The surface this binder covers is an exposed strand edge flanked by loops and aromatic side chains. It belongs to the beta subunit of nitrile hydratase from Lentzea tibetensis, and the binder is a 71-residue miniprotein.

Target sequence: MFQVGDRVRTSAAAVPHHTRLPAYARGCAGTVVGVEGRWPLADARAQGAVVVQPVYTVRFSASELFGAGSHSVTLSMWEEYLT

Starting binder: GGHLFSKEDEKNPKGLRYDSEKEDGNRVSVKFSVPPMAVTFDLPKDMFLKLKKKIKGKTKLEAVQIFESEL

Predicted structure:
């Protein structure tokens, strides 16, 4: 369970099924800036299961995601994607 | 797989939306969503104006992918 202000890192693993963790955001460090409640995890549904998890809003710098840039990108992240 | 959204998200009746744009000084935050999923880009206003022109007449999916790829 995470809270606003927490530093988190996304999973680096590539998966062969449907996921809501975009490839450009894998293995990246970010900051939790919001909590969006509990929602079904697409990864589990792709494997025939229903798993509900907290979803967080996580902000990443462009330099973390892409190696360059002065902008930031904030993404919805299921708890399973984070450490 | 380098993009958050796909054509399936675009075809949903409550699907992909250009949810908001919020200006704060010389920066703009642009949000696209398919609840509960969202992506927000926070960028300089001059970058935003260039991208806003590029997305004219594009689908919502094309627009968010332009933001993902050109920033």
């Amino acid at each position: 369970m995470f809270q606003v202000g927490d530093r988190v890192r996304t999973s680096a693993a590539a998966v062969p099924h449907h996921t809501r963790l975009p490839a450009y955001a894998r293995g990246c460090a970010g900051t939790v800036v919001g909590v969006e409640g509990r929602w079904p995890l697409a990864d589990a549904r792709a494997q025939g299961a229903v798993v509900v998890q907290p979803v967080y809003t996580v902000r990443f710098s462009a330099s973390e995601l892409f190696g360059a840039g002065s902008h930031s990108v904030t993404l919805s992240m299921w708890e399973e994607y984070l450490t | 797989g380098g993009h958050l959204f796909s054509k399936e998200d675009e075809k949903n009746p409550k699907g992909l939306r250009y949810d908001s744009e919020k200006e704060d000084g010389n920066r703009v935050s642009v949000k696209f969503s398919v609840p509960p999923m969202a992506v927000t880009f926070d960028l300089p206003k001059d970058m935003f104006l260039k991208l806003k022109k590029k997305i004219k007449g594009k689908t919502k999916l094309e627009a968010v992918q332009i933001f993902e790829s050109e920033l």

All structures and binding changes here are computed, not measured. The binder's third strand pairs with target residues Ser72 to Ser76, while its first helix and opening loop meet target Arg20. Below, replaced residues always belong to the binder, and the partners they touch belong to the target.

The first candidate puts tyrosine in place of His3, which grazes Pro22, and asparagine in place of Asp42, which pairs with Ser72. The predicted hold is essentially unchanged, so the starting design remains the running best. Both contacts survive, and the backbone pairing evidently needs no charge.

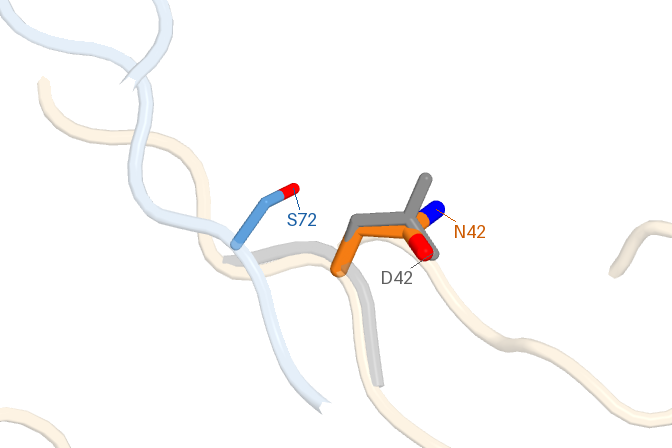
Asparagine in place of Asp42 beside target Ser72, with old side chains gray, new ones orange and target residues blue. Here and below, any dashes link polar atoms that lie close in one sampled model; the discussion ignores those that don't recur across predictions.

Next comes isoleucine in place of Val39, a strand residue resting against Leu75, with proline in place of Lys60, which has no lasting target contact. Predicted binding improves, and both enter the running best. Ile39 reaches Val73 as well as Leu75, while Pro60 stays off the interface. Fuller hydrophobic packing is a plausible cause, though neither replacement is tried alone.

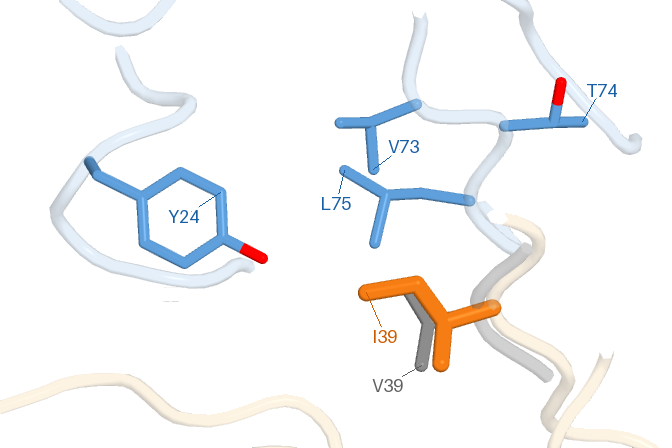
Isoleucine in place of Val39, with target Tyr24, Val73, Thr74 and Leu75.

In the running best, the opening loop makes backbone hydrogen bonds from Gly2 to target Ala23, His3 to Thr19 and Leu4 to Arg20. Phenylalanine in place of His3, with asparagine in place of Leu4, is predicted to be unfavorable. Phe3 meets Leu75 and Asn4 bonds to Thr19, but the backbone bonds at positions 2 and 3 disappear, perhaps a poor trade.

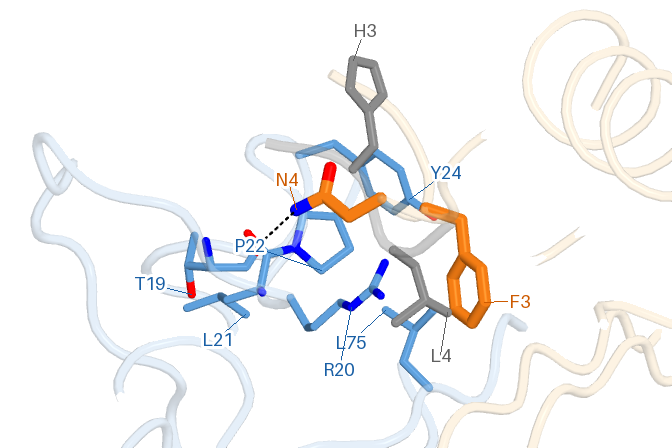
Phenylalanine in place of His3 and asparagine in place of Leu4 near target Thr19, Arg20 and Leu75, old binder overlaid.

Another candidate has glutamate in place of Asp42, opposite Ser72, and isoleucine in place of Leu71, which leans on His71. The modelled binder holds about as before, and neither is kept. Glu42 adds a hydrogen bond to Ser72 and Ile71 reaches Phe66, without evident benefit.

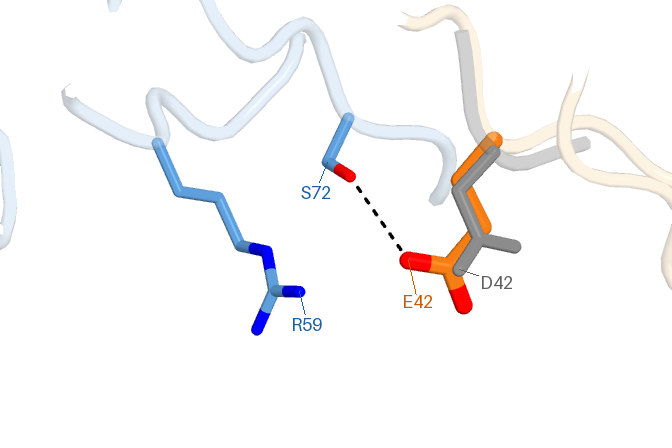
Glutamate in place of Asp42, with target Arg59 and Ser72.

What about aspartate in place of Gly1, which has no stable partner, and asparagine in place of Ala38, whose backbone bonds to Ser76? The computed result is worse binding. Asn38 adds a bond to Ser76 and Asp1 takes over Ala23, but Gly2 and His3 lose their bonds, which may offset those gains.

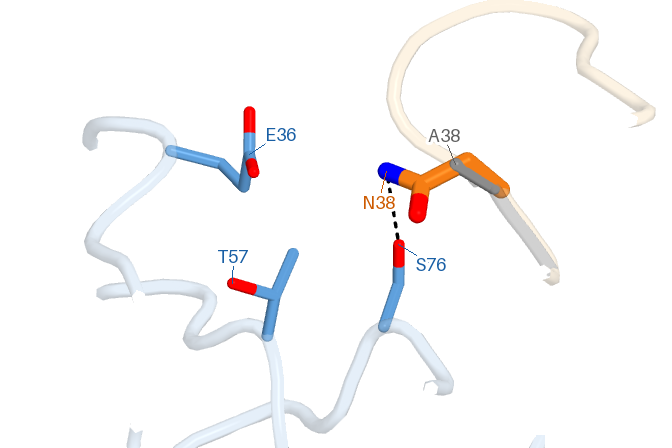
Asparagine in place of Ala38, with target Glu36, Thr57 and Ser76.

Isoleucine in place of Gly2 and glutamate in place of Leu4 alter the residues bonded to Ala23 and Arg20. Predicted engagement falls. Glu4 keeps its bond and touches His18, but Ile2 and His3 lose theirs. The loop may need glycine's flexibility.

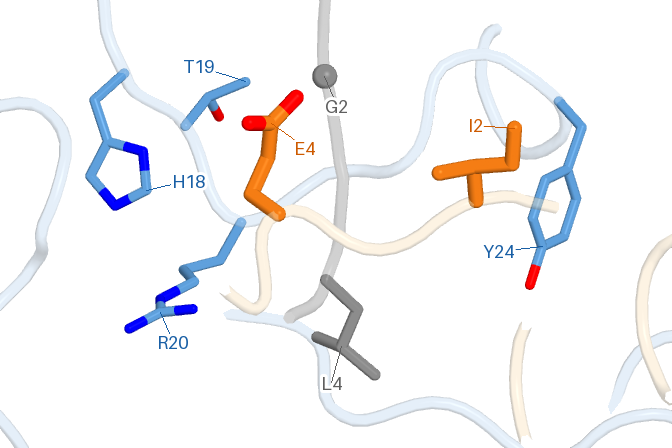
Glutamate in place of Leu4 and isoleucine in place of Gly2 near target His18, Thr19, Arg20 and Tyr24, old binder overlaid.

Isoleucine in place of Gly2, the partner of Ala23, returns with phenylalanine in place of Leu71, beside His71. The modelled hold loosens sharply. Positions 2 and 3 again lose their bonds, while Phe71 adds contact with Phe66. The ring may fit poorly, but the contacts don't explain so large a drop.

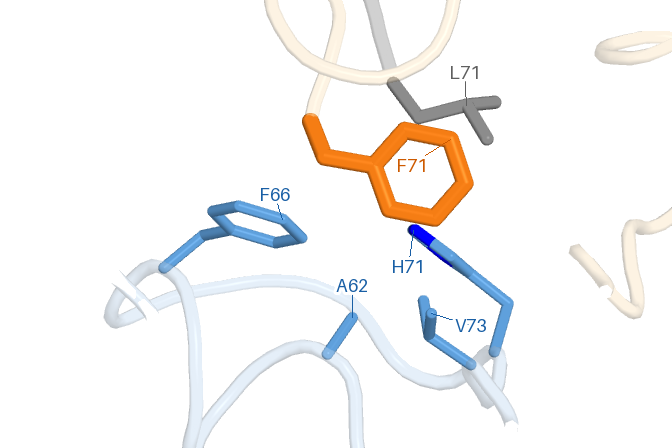
Phenylalanine in place of Leu71, with target Ala62, Phe66, His71 and Val73.

Now aspartate goes in place of Leu4, bonded to Arg20, and arginine in place of Asp9, which forms a salt bridge with that same residue. This impairs predicted binding. Neither new residue holds the target, and the binder shifts position. Repulsion between the arginines could contribute.

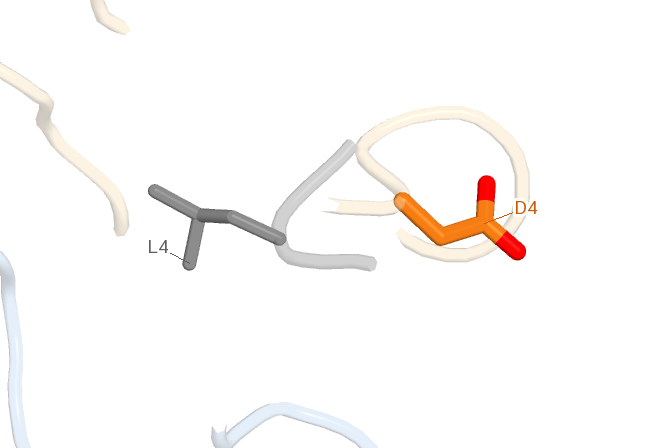
Aspartate in place of Leu4, old binder overlaid, with no target residue close enough to draw.

Glutamate in place of Asp9, the partner of Arg20, accompanies isoleucine in place of Pro36, a loop residue against Trp39 and Trp78. The computed effect is strongly unfavorable. The salt bridge and tryptophan contacts persist, but position 36 loses its backbone bond to Ser76 and the opening loop changes partners. Proline's rigid ring may be what shapes its loop for that bond.

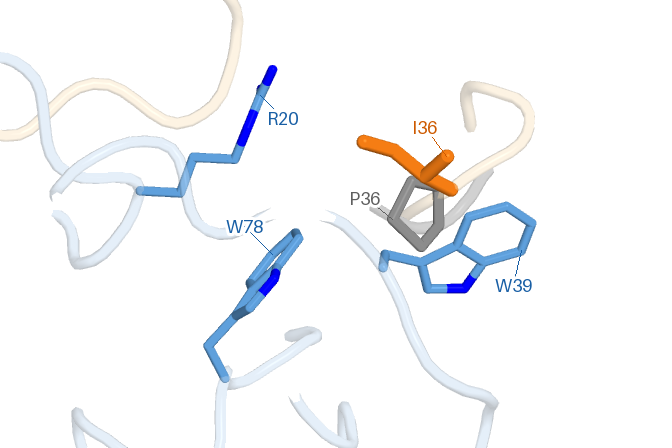
Isoleucine in place of Pro36, with target Arg20, Trp39 and Trp78.

With aspartate in place of Leu4 and threonine in place of Asp42, backbone partners of Arg20 and Ser72, the binder is expected to bind more loosely. Both bonds remain, but Gly2 and His3 let go and Asp9 loses its salt bridge. A second acid nearby may disturb the arrangement around target Arg20.

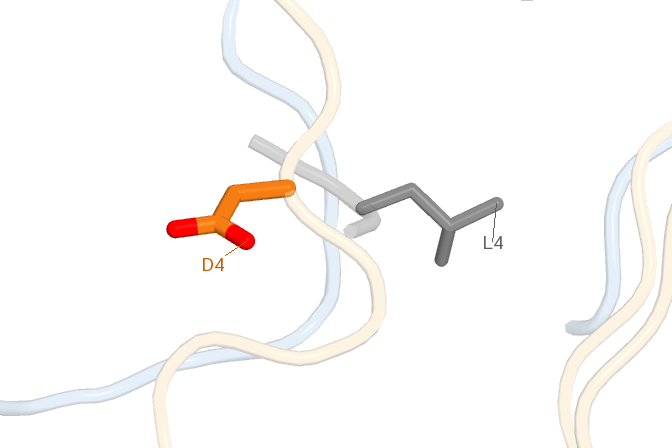
Aspartate in place of Leu4, old binder overlaid, with no target residue near enough to show.

Glu68, on the binder's third helix, lies against target Tyr24 and hydrogen-bonds to it. Proline in place of Glu68, with isoleucine in place of Leu71 beside His71, binds worse in the model. Both reach Phe66, but the Tyr24 bond is gone. Since Ile71 was tolerated earlier, suspicion falls on proline, which can also disrupt helices.

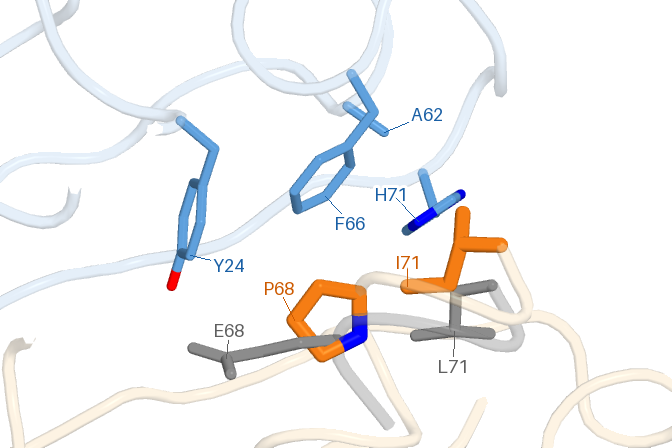
Proline in place of Glu68 and isoleucine in place of Leu71, with target Tyr24, Ala62, Phe66 and His71.

The next candidate carries glycine in place of Pro35, which skims Trp39, and isoleucine in place of Glu68, the partner of Tyr24. Predicted engagement is greatly reduced. Gly35 loses contact, and Ile68 touches Tyr24 and Phe66 without a hydrogen bond. A floppier loop and the missing polar group may both matter.

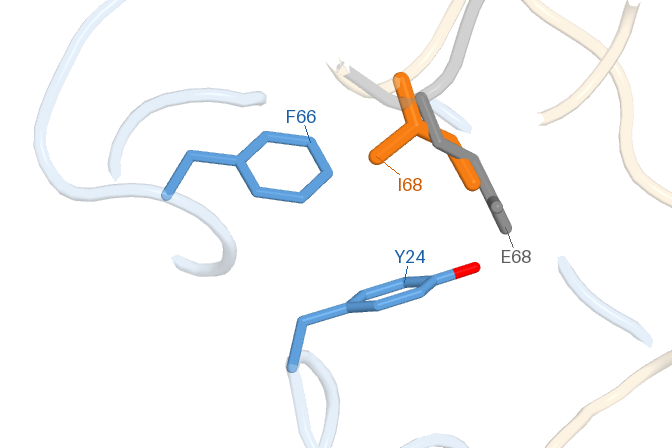
Isoleucine in place of Glu68, with target Tyr24 and Phe66.

With threonine in place of Phe5, which brushes Arg20, and glutamine in place of Glu68, bonded to Tyr24, the predicted hold loosens. Gln68 only grazes Tyr24, Thr5 has no partner, and positions 2 to 4 lose their backbone bonds. Phe5 may help brace the opening loop.

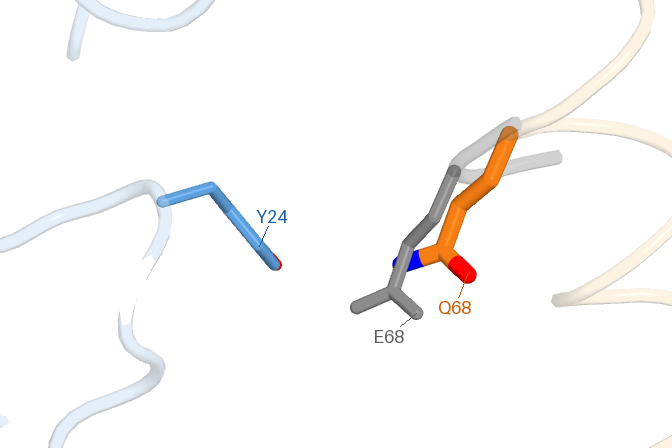
Glutamine in place of Glu68, beside target Tyr24.

Leucine in place of Phe5 and serine in place of Asp9 change a light contact and the salt bridge with Arg20. Modelled binding suffers badly. Both contacts vanish, along with the backbone bonds from positions 2 to 4. Serine has no charge to offer arginine, a likely part of the cost.

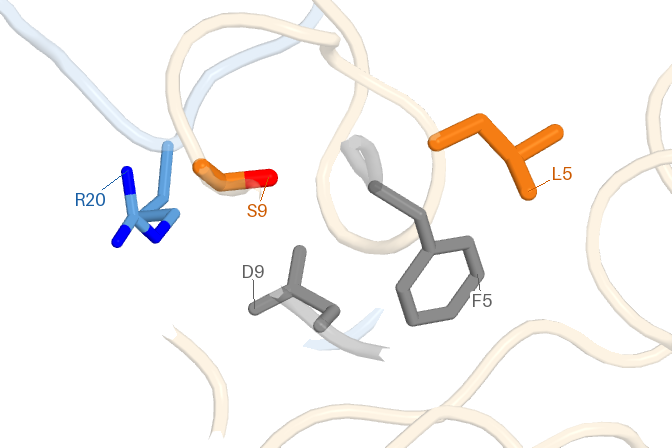
Serine in place of Asp9 and leucine in place of Phe5 near target Arg20, old binder overlaid.

Serine in place of Arg27, a second-strand residue lightly touching Ser70 and His71, joins glutamine in place of Glu68, against Tyr24. The predicted effect is unfavorable. Ser27 loses contact, while Gln68 keeps the hydrogen bond but not the packing. A hydrogen bond alone may not be enough here.

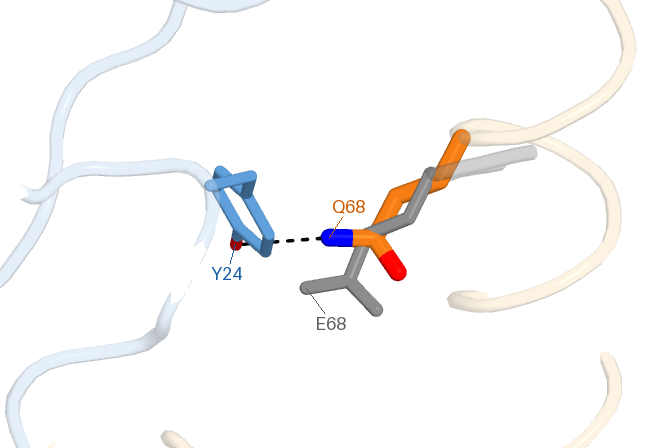
Glutamine in place of Glu68, next to target Tyr24.

Then comes tryptophan in place of Leu4, bonded to Arg20, with threonine in place of Leu71, against His71. The binder is expected to bind much more loosely. Trp4 reaches Pro22, Leu75 and Ser76, and Thr71 bonds to His71, while Gly2 and His3 lose their bonds. Excess bulk at position 4 or lost hydrophobicity at 71 could be responsible.

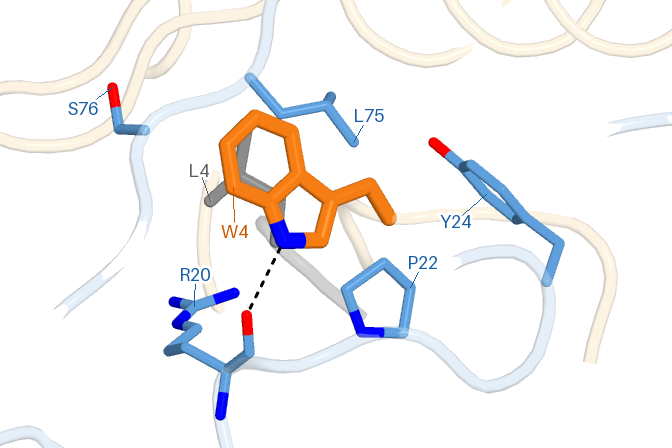
Tryptophan in place of Leu4, with target Arg20, Pro22, Tyr24, Leu75 and Ser76.

Another candidate puts phenylalanine in place of Leu4, bonded to Arg20, and arginine in place of Pro35, at the edge of Trp39. It binds better in the model and becomes the running best. Phe4 keeps its backbone bond and nestles against Pro22, Leu75 and Ser76, while Arg35 lies against Trp39, a pairing that often suits arginine. Binder Arg27 also bonds to target Ser70. The smaller ring may fit better than tryptophan, though the credit can't be divided. Gly2 and His3 lose their bonds here too, so those appear dispensable.

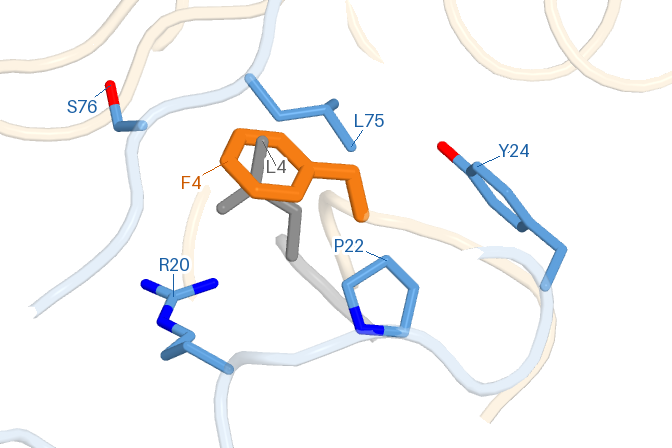
Phenylalanine in place of Leu4, with target Arg20, Pro22, Tyr24, Leu75 and Ser76.

Phenylalanine in place of Met37, a strand residue touching Arg20, Ser76 and Trp78, comes with arginine in place of Glu68, bonded to Tyr24. Predicted engagement drops steeply. Phe37 trades Arg20 for Trp39 and Val55, and Arg68 reaches Phe66 but lacks the Tyr24 bond. Binder Arg35 loses Trp39 and Pro36 loses its Ser76 bond, suggesting that the ring crowds that loop.

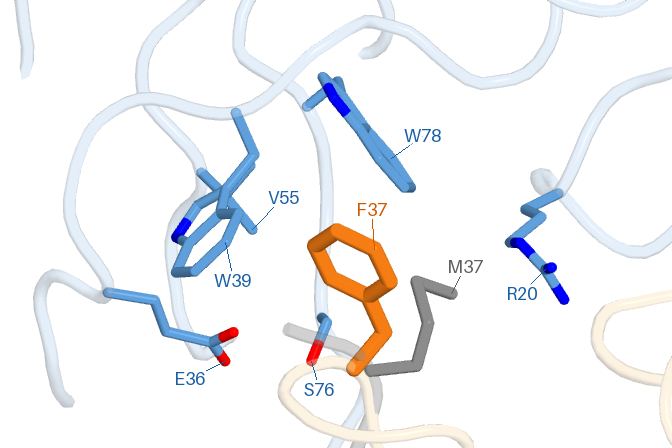
Phenylalanine in place of Met37, with target Arg20, Glu36, Trp39, Val55, Ser76 and Trp78.

The overall best carries Phe4, Arg35, Ile39 and Pro60. It is predicted to bind far better than the start, with a confidently modelled interface.

Final binder: GGHFFSKEDEKNPKGLRYDSEKEDGNRVSVKFSVRPMAITFDLPKDMFLKLKKKIKGKTPLEAVQIFESEL

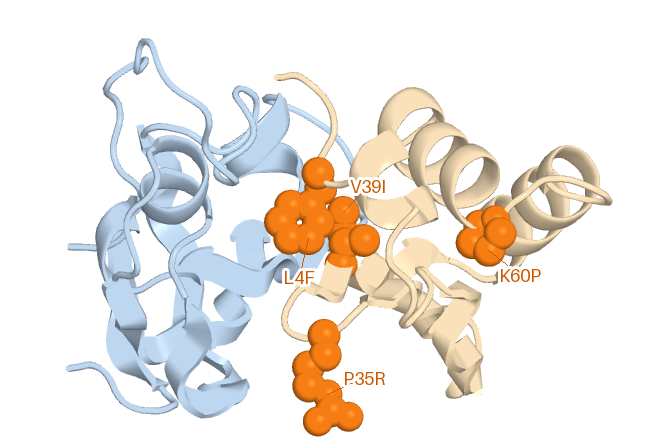
The final complex, with the target pale blue, the binder pale orange and changed side chains as orange spheres.

The predictions favor a binder whose residues 38, 40 and 42 pair by backbone with target Ser76, Thr74 and Ser72, with hydrophobic Ile39 and Phe41 covering target Val73 and Leu75. Binder Arg35, Pro36 and flexible Met37 suit the target's tryptophans, and Phe4 suits the patch around Pro22 and Leu75. They also favor aspartate at binder position 9 for Arg20, glutamate at 68 for Tyr24, and leucine or isoleucine at 71 for His71.

Because every replacement came paired, the warnings are tentative. The predictions disfavor small polar or acidic residues and tryptophan at binder position 4, losing the charge at 9, and replacing Gly2, Phe5, Pro36 or Glu68. Extra contacts alone often bring no predicted gain.